User: A tyrosine sits in a glycine-rich loop of my target, a BRCT domain-containing protein from Legionella. What does the surrounding surface want from a minibinder?

Target: MPFYKRHKFKFDNLSSLEDVSNKFFYLSGNFIGKKKKDLAAEIESLGGKCQDLNKKPVVKPSQTDYLVIGGNGYVDPTHGKNYQKVAQWNEQNPSKKIPIIHQLHCEELLAKLSSTYRP

Starting binder: SRELLREIREDMRYLVRRGYSKKAILKYMFNIVKSMDLSKESKDYVRKFIKKELPILQKEHEEEMKANQ

A model of the two together, with the target as the first chain:
Amino acid sequence: MPFYKRHKFKFDNLSSLEDVSNKFFYLSGNFIGKKKKDLAAEIESLGGKCQDLNKKPVVKPSQTDYLVIGGNGYVDPTHGKNYQKVAQWNEQNPSKKIPIIHQLHCEELLAKLSSTYRP
Amino acid sequence: SRELLREIREDMRYLVRRGYSKKAILKYMFNIVKSMDLSKESKDYVRKFIKKELPILQKEHEEEMKANQ
Repeated sequence: MPFYKRHKFKFDNLSSLEDVSNKFFYLSGNFIGKKKKDLAAEIESLGGKCQDLNKKPVVKPSQTDYLVIGGNGYVDPTHGKNYQKVAQWNEQNPSKKIPIIHQLHCEELLAKLSSTYRP
Repeated sequence: SRELLREIREDMRYLVRRGYSKKAILKYMFNIVKSMDLSKESKDYVRKFIKKELPILQKEHEEEMKANQ
């Protein structure tokens, strides 16, 4: 059972990423196991894009397809500036909402995309 | 409560299966406990439970990997 579903804040739960080519992922906060750079590299290897991790730009919702919240940050991300900008965008653009997903959910979705899984 | 401890154990088992280190799992779980609305005594009890259970779950996973080879 993915533990991100047990958080008081309800992250989005996607069935798949479909196609990550040219999709922009904003990676926000502190990541479990210091995996932020590794996740960015994985996304890029699949044709996706991430923000410059060294310059720490503020999220641009109009240019963002997914907001990924690191698992070692606050349990409740609503106090984060990047979260607040995306949440405001989602309220103003209900037909074009940006999914807000947990680090581990993103890792699961990417793993499904990059391999044929046999149980 | 028993339900809380069961959920904590399942979260740790999931992280072990994902290949996270003991250090990373403890850091995450202690942050979760810190955020809980529990007394200091209850939080101390839960932290002790986490420390006791994590190595058991790691050994369980190692045995699972052998059985699936």

Model: Every structure and binding outcome here is a computer prediction, with nothing measured. Each step edits the best design so far, called the parent sequence. The starting binder has no reliable modelled position on the target.

User: True or false: E10I changes binding very little.

Model: True, as predicted. Trading glutamate for hydrophobic isoleucine in the binder's first helix still leaves it without a dependable placement, so there are no contacts to compare. The parent sequence stays.

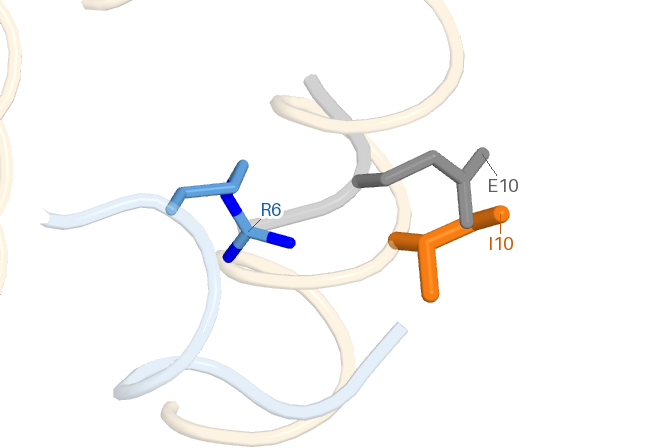
E10I near target Arg6, with the old side chain gray, the new one orange and target residues blue. Here and below, any dashes link polar atoms that lie close in one sampled model; the discussion ignores those that don't recur across predictions.

User: Tell me plainly whether L15V helps or harms.

Model: It helps predicted binding and is carried forward. The binder now takes a defined position, with Val15 in its first helix resting against target Leu104. The shorter hydrophobic side chain may let the helix sit closer.

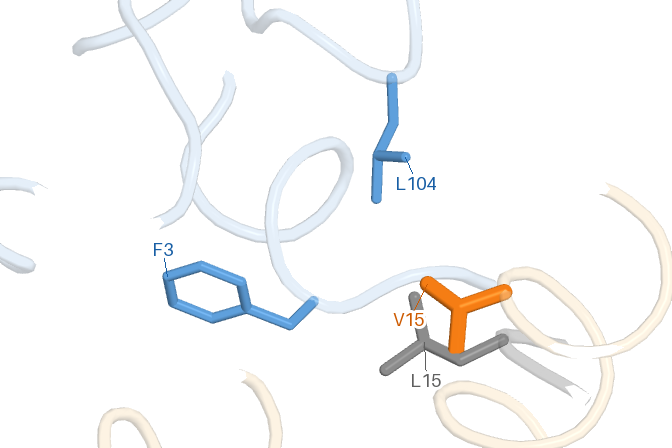
L15V with target Phe3 and Leu104.

User: Does the binder bind better with N31Q?

Model: No, predicted binding is worse, so Asn31 stays. From the binder's second helix, it hydrogen-bonds to the backbone of target Gly73. Glutamine bonds to the Gly71 backbone instead and touches Asn72 and Val75. Its extra carbon probably suits this target loop less well.

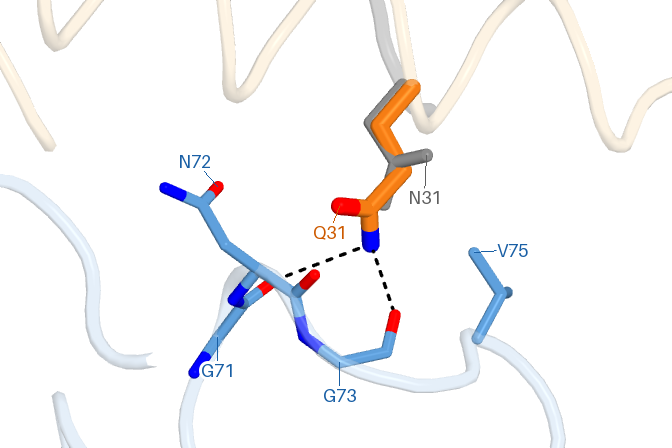
N31Q with target Gly71, Asn72, Gly73 and Val75.

User: Does Y20F weaken the interaction?

Model: Yes, the modelled interaction weakens sharply, and the edit is dropped. Tyr20, in the binder's loop, lies against target Ile32, Gly33, Lys35 and Glu107 and hydrogen-bonds to Gln103 and Glu107. Phenylalanine lacks only the hydroxyl, yet no reliable placement remains, suggesting that those bonds anchor the binder.

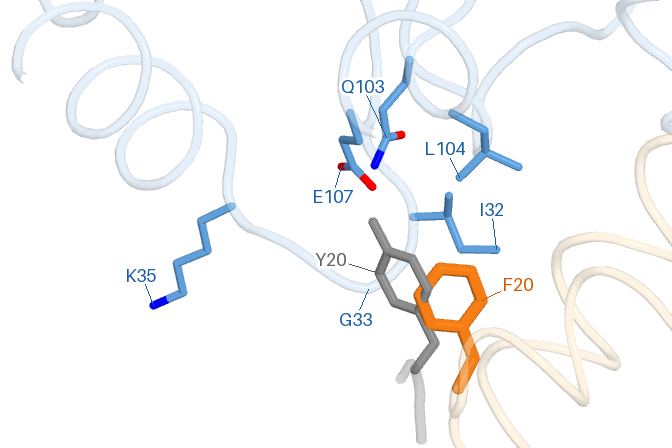
Y20F with target Ile32, Lys35, Gln103 and Glu107.

User: Explain whether S35Q gains or loses affinity.

Model: It gains predicted affinity and joins the parent sequence. Ser35, in the binder's second helix, only contacts target Val75. Glutamine lies against target Tyr74 and Val75 and hydrogen-bonds to the Gly73 and Val75 backbones, probably thanks to its longer reach. Binder Asn31 adds a bond to the target's Asn72 backbone and binder Ile32 meets Val75, although binder Tyr14 leaves target Tyr4.

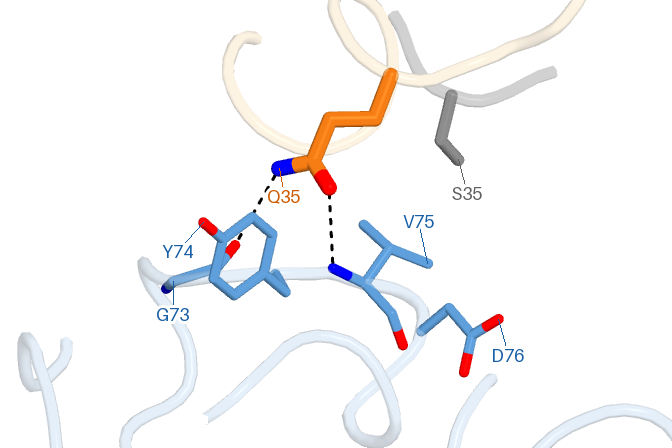
S35Q with target Gly73, Tyr74 and Val75.

User: True or false: R18H would boost affinity.

Model: False; computed affinity stays about level, and the parent sequence is unchanged. Arg18, in the binder's first helix, forms a salt bridge with target Glu107. Histidine touches target Leu104 and Glu107 and bonds to the Leu104 backbone, while binder Tyr20 gains packing against Glu107. The exchange appears roughly even.

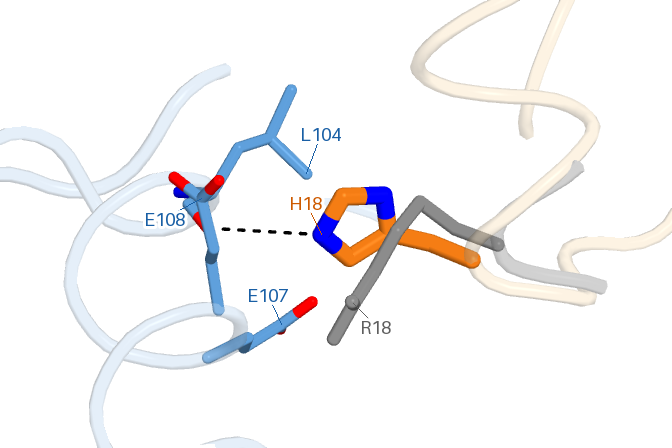
R18H with target Leu104, Glu107 and Glu108.

User: True or false: Y20I makes little difference to binding.

Model: False; predicted binding deteriorates greatly, so binder Tyr20 stays. The variant has no trustworthy placement. Isoleucine offers neither the ring that lies along target Ile32, Gly33 and Lys35 nor a hydroxyl for Gln103 and Glu107, so hydrophobicity alone seems insufficient.

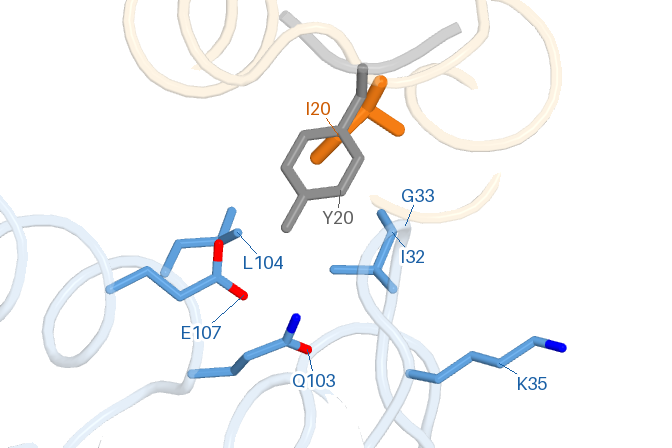
Y20I with target Ile32, Gly33, Lys35, Gln103 and Glu107.

User: Do E10D, Y14D, Y28F and I32V together help or harm?

Model: They harm predicted binding severely, and none is kept. In the binder's first helix, Asp10 loses a faint contact with target Met1, and Asp14 loses the tyrosine's packing against Pro2 and Leu104. In its second, Phe28 keeps target Ile32 but trades Gly71 for Phe3 and Leu104, while Val32 leaves target Val75 and only grazes Phe3. Losing the ring at position 14 may be costly, but no single edit can be blamed.

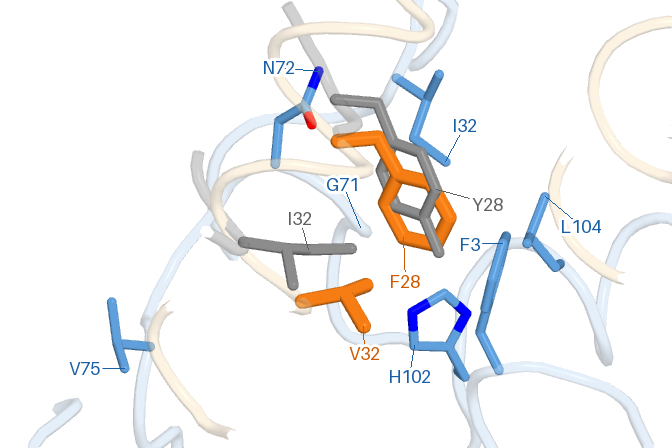
Y28F and I32V with target Phe3, Ile32, Gly71, Val75 and Leu104.

User: Does the binder bind better with I8K, E10I, Y14H and R18H?

Model: Yes, predicted binding is better, and all four first-helix edits enter the parent sequence. Binder His14 keeps the tyrosine's contacts with target Pro2 and Leu104, adds Tyr4 and hydrogen-bonds to Glu108. Binder His18 replaces the salt bridge with hydrogen bonds to target Glu107 and Glu108, and rests against Leu104. Binder Ile10 skims target Met1 and Arg6, and Lys8 brings a like charge near that arginine, while binder Asp11 and Val15 lose their holds on target Phe3 and Leu104, respectively.

The histidines plausibly suit this mixed hydrophobic and acidic patch. Still, E10I and R18H each change little alone in earlier steps, and the other two are never isolated, so the credit belongs to the set.

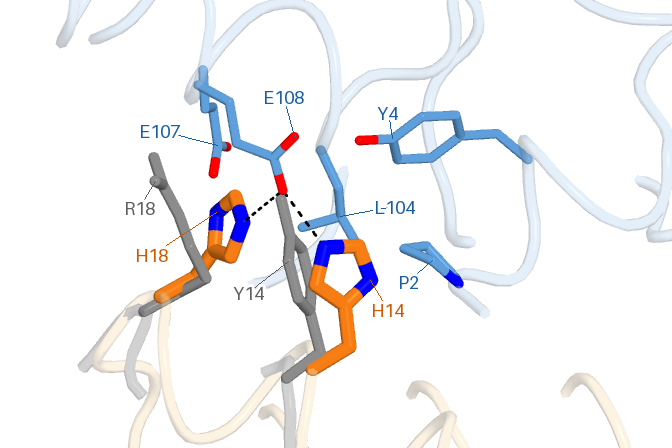
Y14H and R18H with target Pro2, Tyr4, Leu104, Glu107 and Glu108.

User: Does A24G weaken the interaction?

Model: Yes, drastically in the prediction, so Ala24 stays. This residue in the binder's second helix only brushes target Ile32 and Gly33, yet glycine leaves no convincing placement. Such light contacts hardly explain the loss; glycine may destabilize the helix.

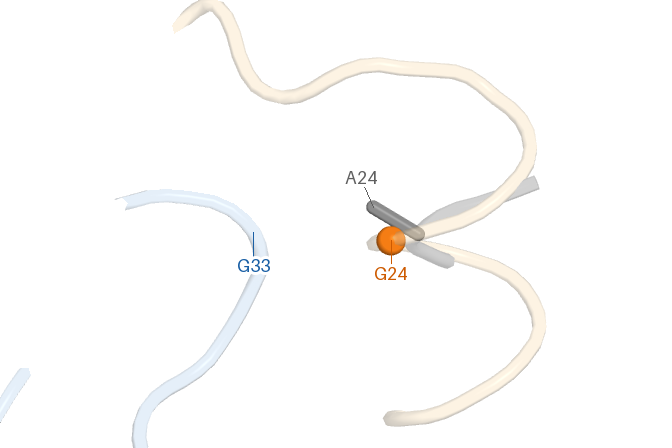
A24G with target Gly33.

User: Explain whether I10L gains or loses affinity.

Model: Neither; predicted affinity is essentially conserved, and the parent sequence keeps Ile10. Isoleucine grazes target Met1 and Arg6, and leucine only Met1, so this position seems peripheral.

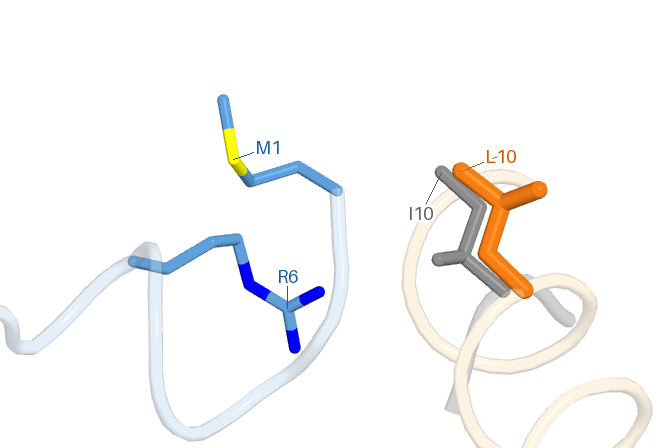
I10L with target Met1 and Arg6.

User: True or false: A24L would raise affinity.

Model: False; expected affinity falls steeply, and the edit is discarded. Leucine presses on target Gly33, which alanine only brushes, and binder Tyr20 loses its contact there. The bulk probably crowds the tyrosine, outweighing new bonds from binder Glu7 and Asp11 to target Arg6 and Phe3.

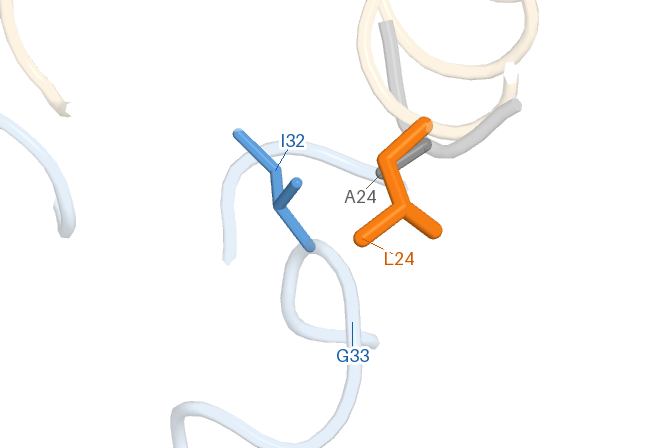
A24L with target Ile32 and Gly33.

User: True or false: E7L leaves binding much the same.

Model: False; modelled binding deteriorates, so Glu7 remains in the binder's first helix. Both side chains lie against target Arg6, and binder Asp11 even gains contact with target Phe3. The likely cost is removing a negative charge beside the arginine.

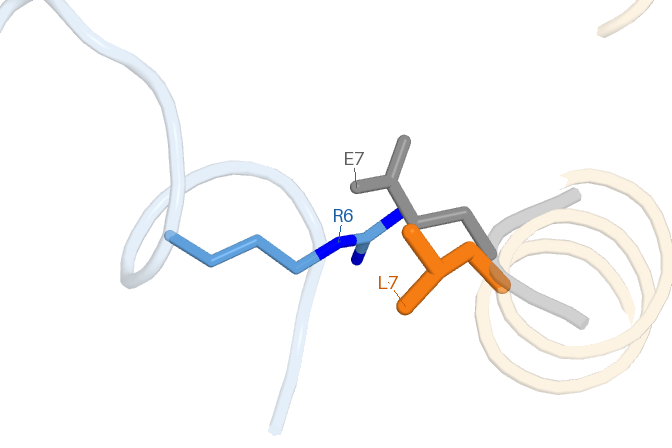
E7L with target Arg6.

User: Tell me whether N31Q helps or harms the current parent sequence.

Model: It harms predicted binding again and is left out. Binder Asn31 bonds to the backbones of target Asn72 and Gly73. Glutamine still touches Asn72 but makes neither bond, which supports a preference for the shorter amide.

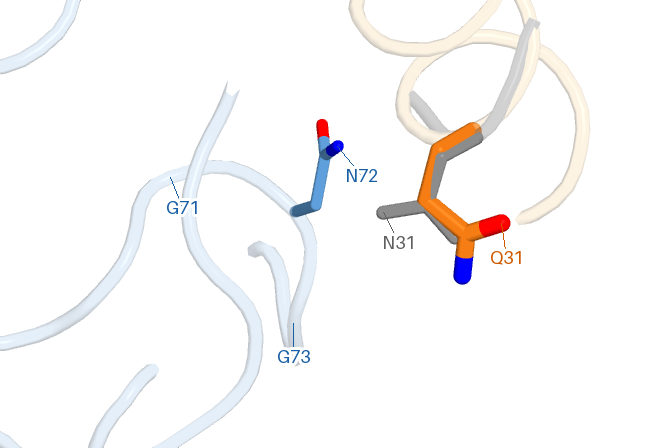
N31Q with target Gly71, Asn72 and Gly73.

User: Is binding better with E7P?

Model: No, it is predicted to be far worse, and binder Glu7 stays. The binder adopts a different position, with proline away from target Arg6 and just skimming Asn30. Proline removes the charge and may also distort the first helix.

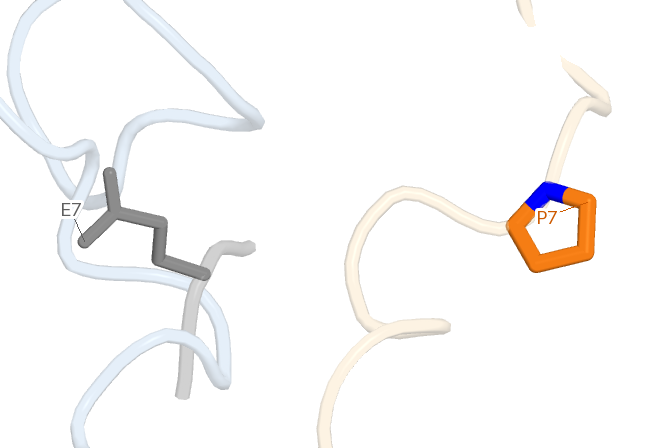
E7P, with the old binder laid onto the new pose and no target residue close enough to draw.

User: Do D11S, V15L, Y20H and K27F together weaken the interaction?

Model: Yes, the computed interaction weakens greatly, and all four are dropped. In the parent sequence, Asp11 forms a salt bridge with target Arg6, Tyr20 bonds to target Gln103 and Glu107, and Val15 and second-helix Lys27 lightly touch target Ile32 and Asn72, respectively. The variant cannot be placed reliably. Earlier steps cast suspicion on positions 15 and 20, but this one cannot separate the causes.

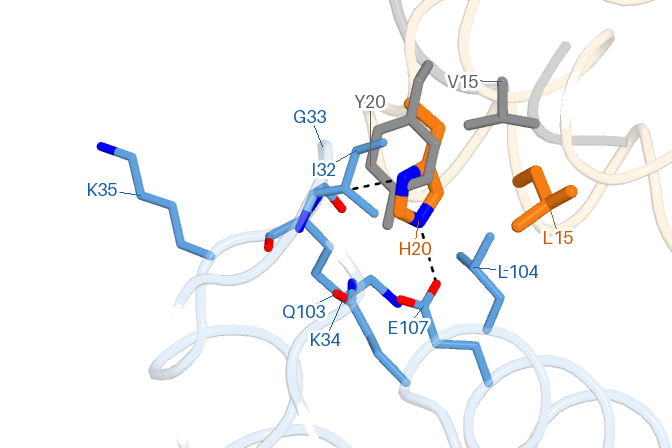
Y20H and V15L with target Ile32, Gln103, Leu104 and Glu107.

User: Explain whether H18W gains or loses affinity.

Model: It loses a great deal of predicted affinity, so binder His18 stays. Tryptophan touches target Glu107, Glu108 and Ala111 but forfeits histidine's hydrogen bonds to both glutamates. Binder His14 also loses its bond to Glu108, and binder Tyr20 and Ile32 lose some packing. The larger ring seems to disrupt the polar network.

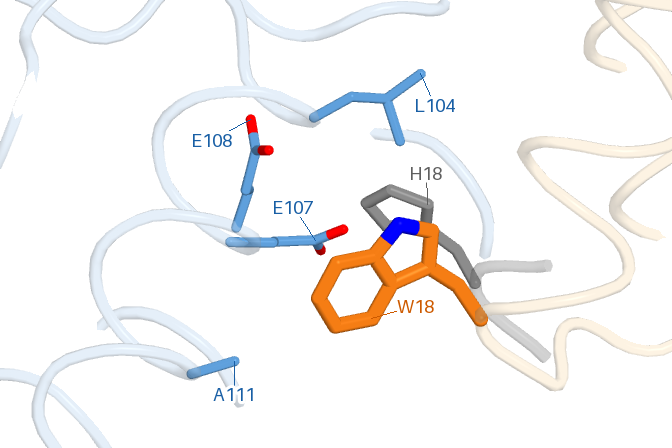
H18W with target Leu104, Glu107, Glu108 and Ala111.

User: True or false: Q35I would boost affinity.

Model: False; predicted affinity drops sharply, and binder Gln35 is retained. Isoleucine still meets target Val75, but its side chain cannot hydrogen-bond to that loop's backbone, and binder Asn31 loses both of its bonds too. New packing elsewhere on target Phe3 and Leu104 apparently cannot compensate.

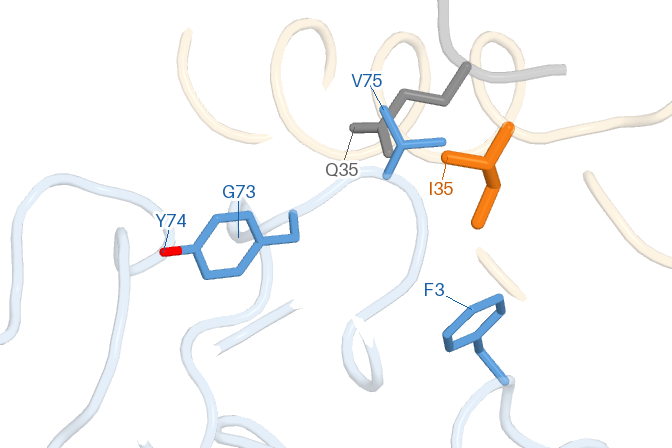
Q35I with target Phe3, Gly73, Tyr74 and Val75.

User: True or false: Y28R changes binding very little.

Model: False; modelled binding deteriorates severely, and the parent sequence stands. Binder Tyr28 rests against target Ile32 and Gly71, whereas arginine leaves no dependable placement. A flexible, charged side chain probably fits this largely nonpolar spot poorly.

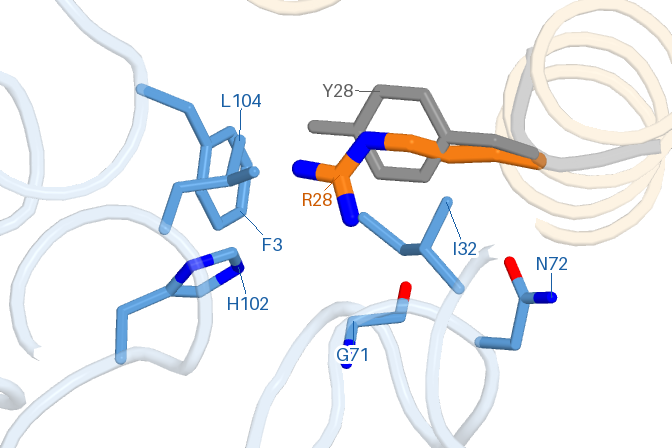
Y28R laid onto the earlier design's pose, with target Phe3, Ile32, Gly71 and Leu104.

User: Which design is best overall?

Model: The one carrying I8K, E10I, Y14H, L15V, R18H and S35Q. It is predicted to bind far better than the start, with a confidently modelled interface.

Final binder: SRELLREKRIDMRHVVRHGYSKKAILKYMFNIVKQMDLSKESKDYVRKFIKKELPILQKEHEEEMKANQ

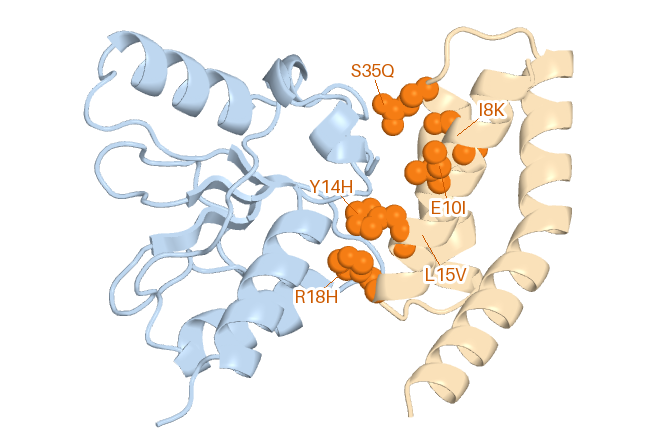
The final complex, with the target pale blue, the binder pale orange and side chains that differ from the start as orange spheres.

User: So what does this target want from a binder?

Model: The predictions favor tyrosine at binder position 20, packing along target Ile32, Gly33 and Lys35 and bonding to Gln103 and Glu107. They favor amides of matched length against the target backbone from Asn72 to Val75: asparagine at binder position 31 and glutamine at 35. Binder Tyr28 and Ile32 supply nonpolar packing, valine is preferred to leucine at 15, and alanine suits 24.

Binder His14 and His18, favored as part of a set, cover target Leu104 and bond to the nearby glutamates, while the binder's acidic Glu7 and Asp11 face target Arg6. Binder position 10 appears tolerant.

The predictions argue against replacing the binder's Tyr20, or giving it leucine or proline at 7, tryptophan at 18, glycine or leucine at 24, or arginine at 28. They also disfavor trading hydrogen bonds to the target's backbone for hydrophobic contact alone.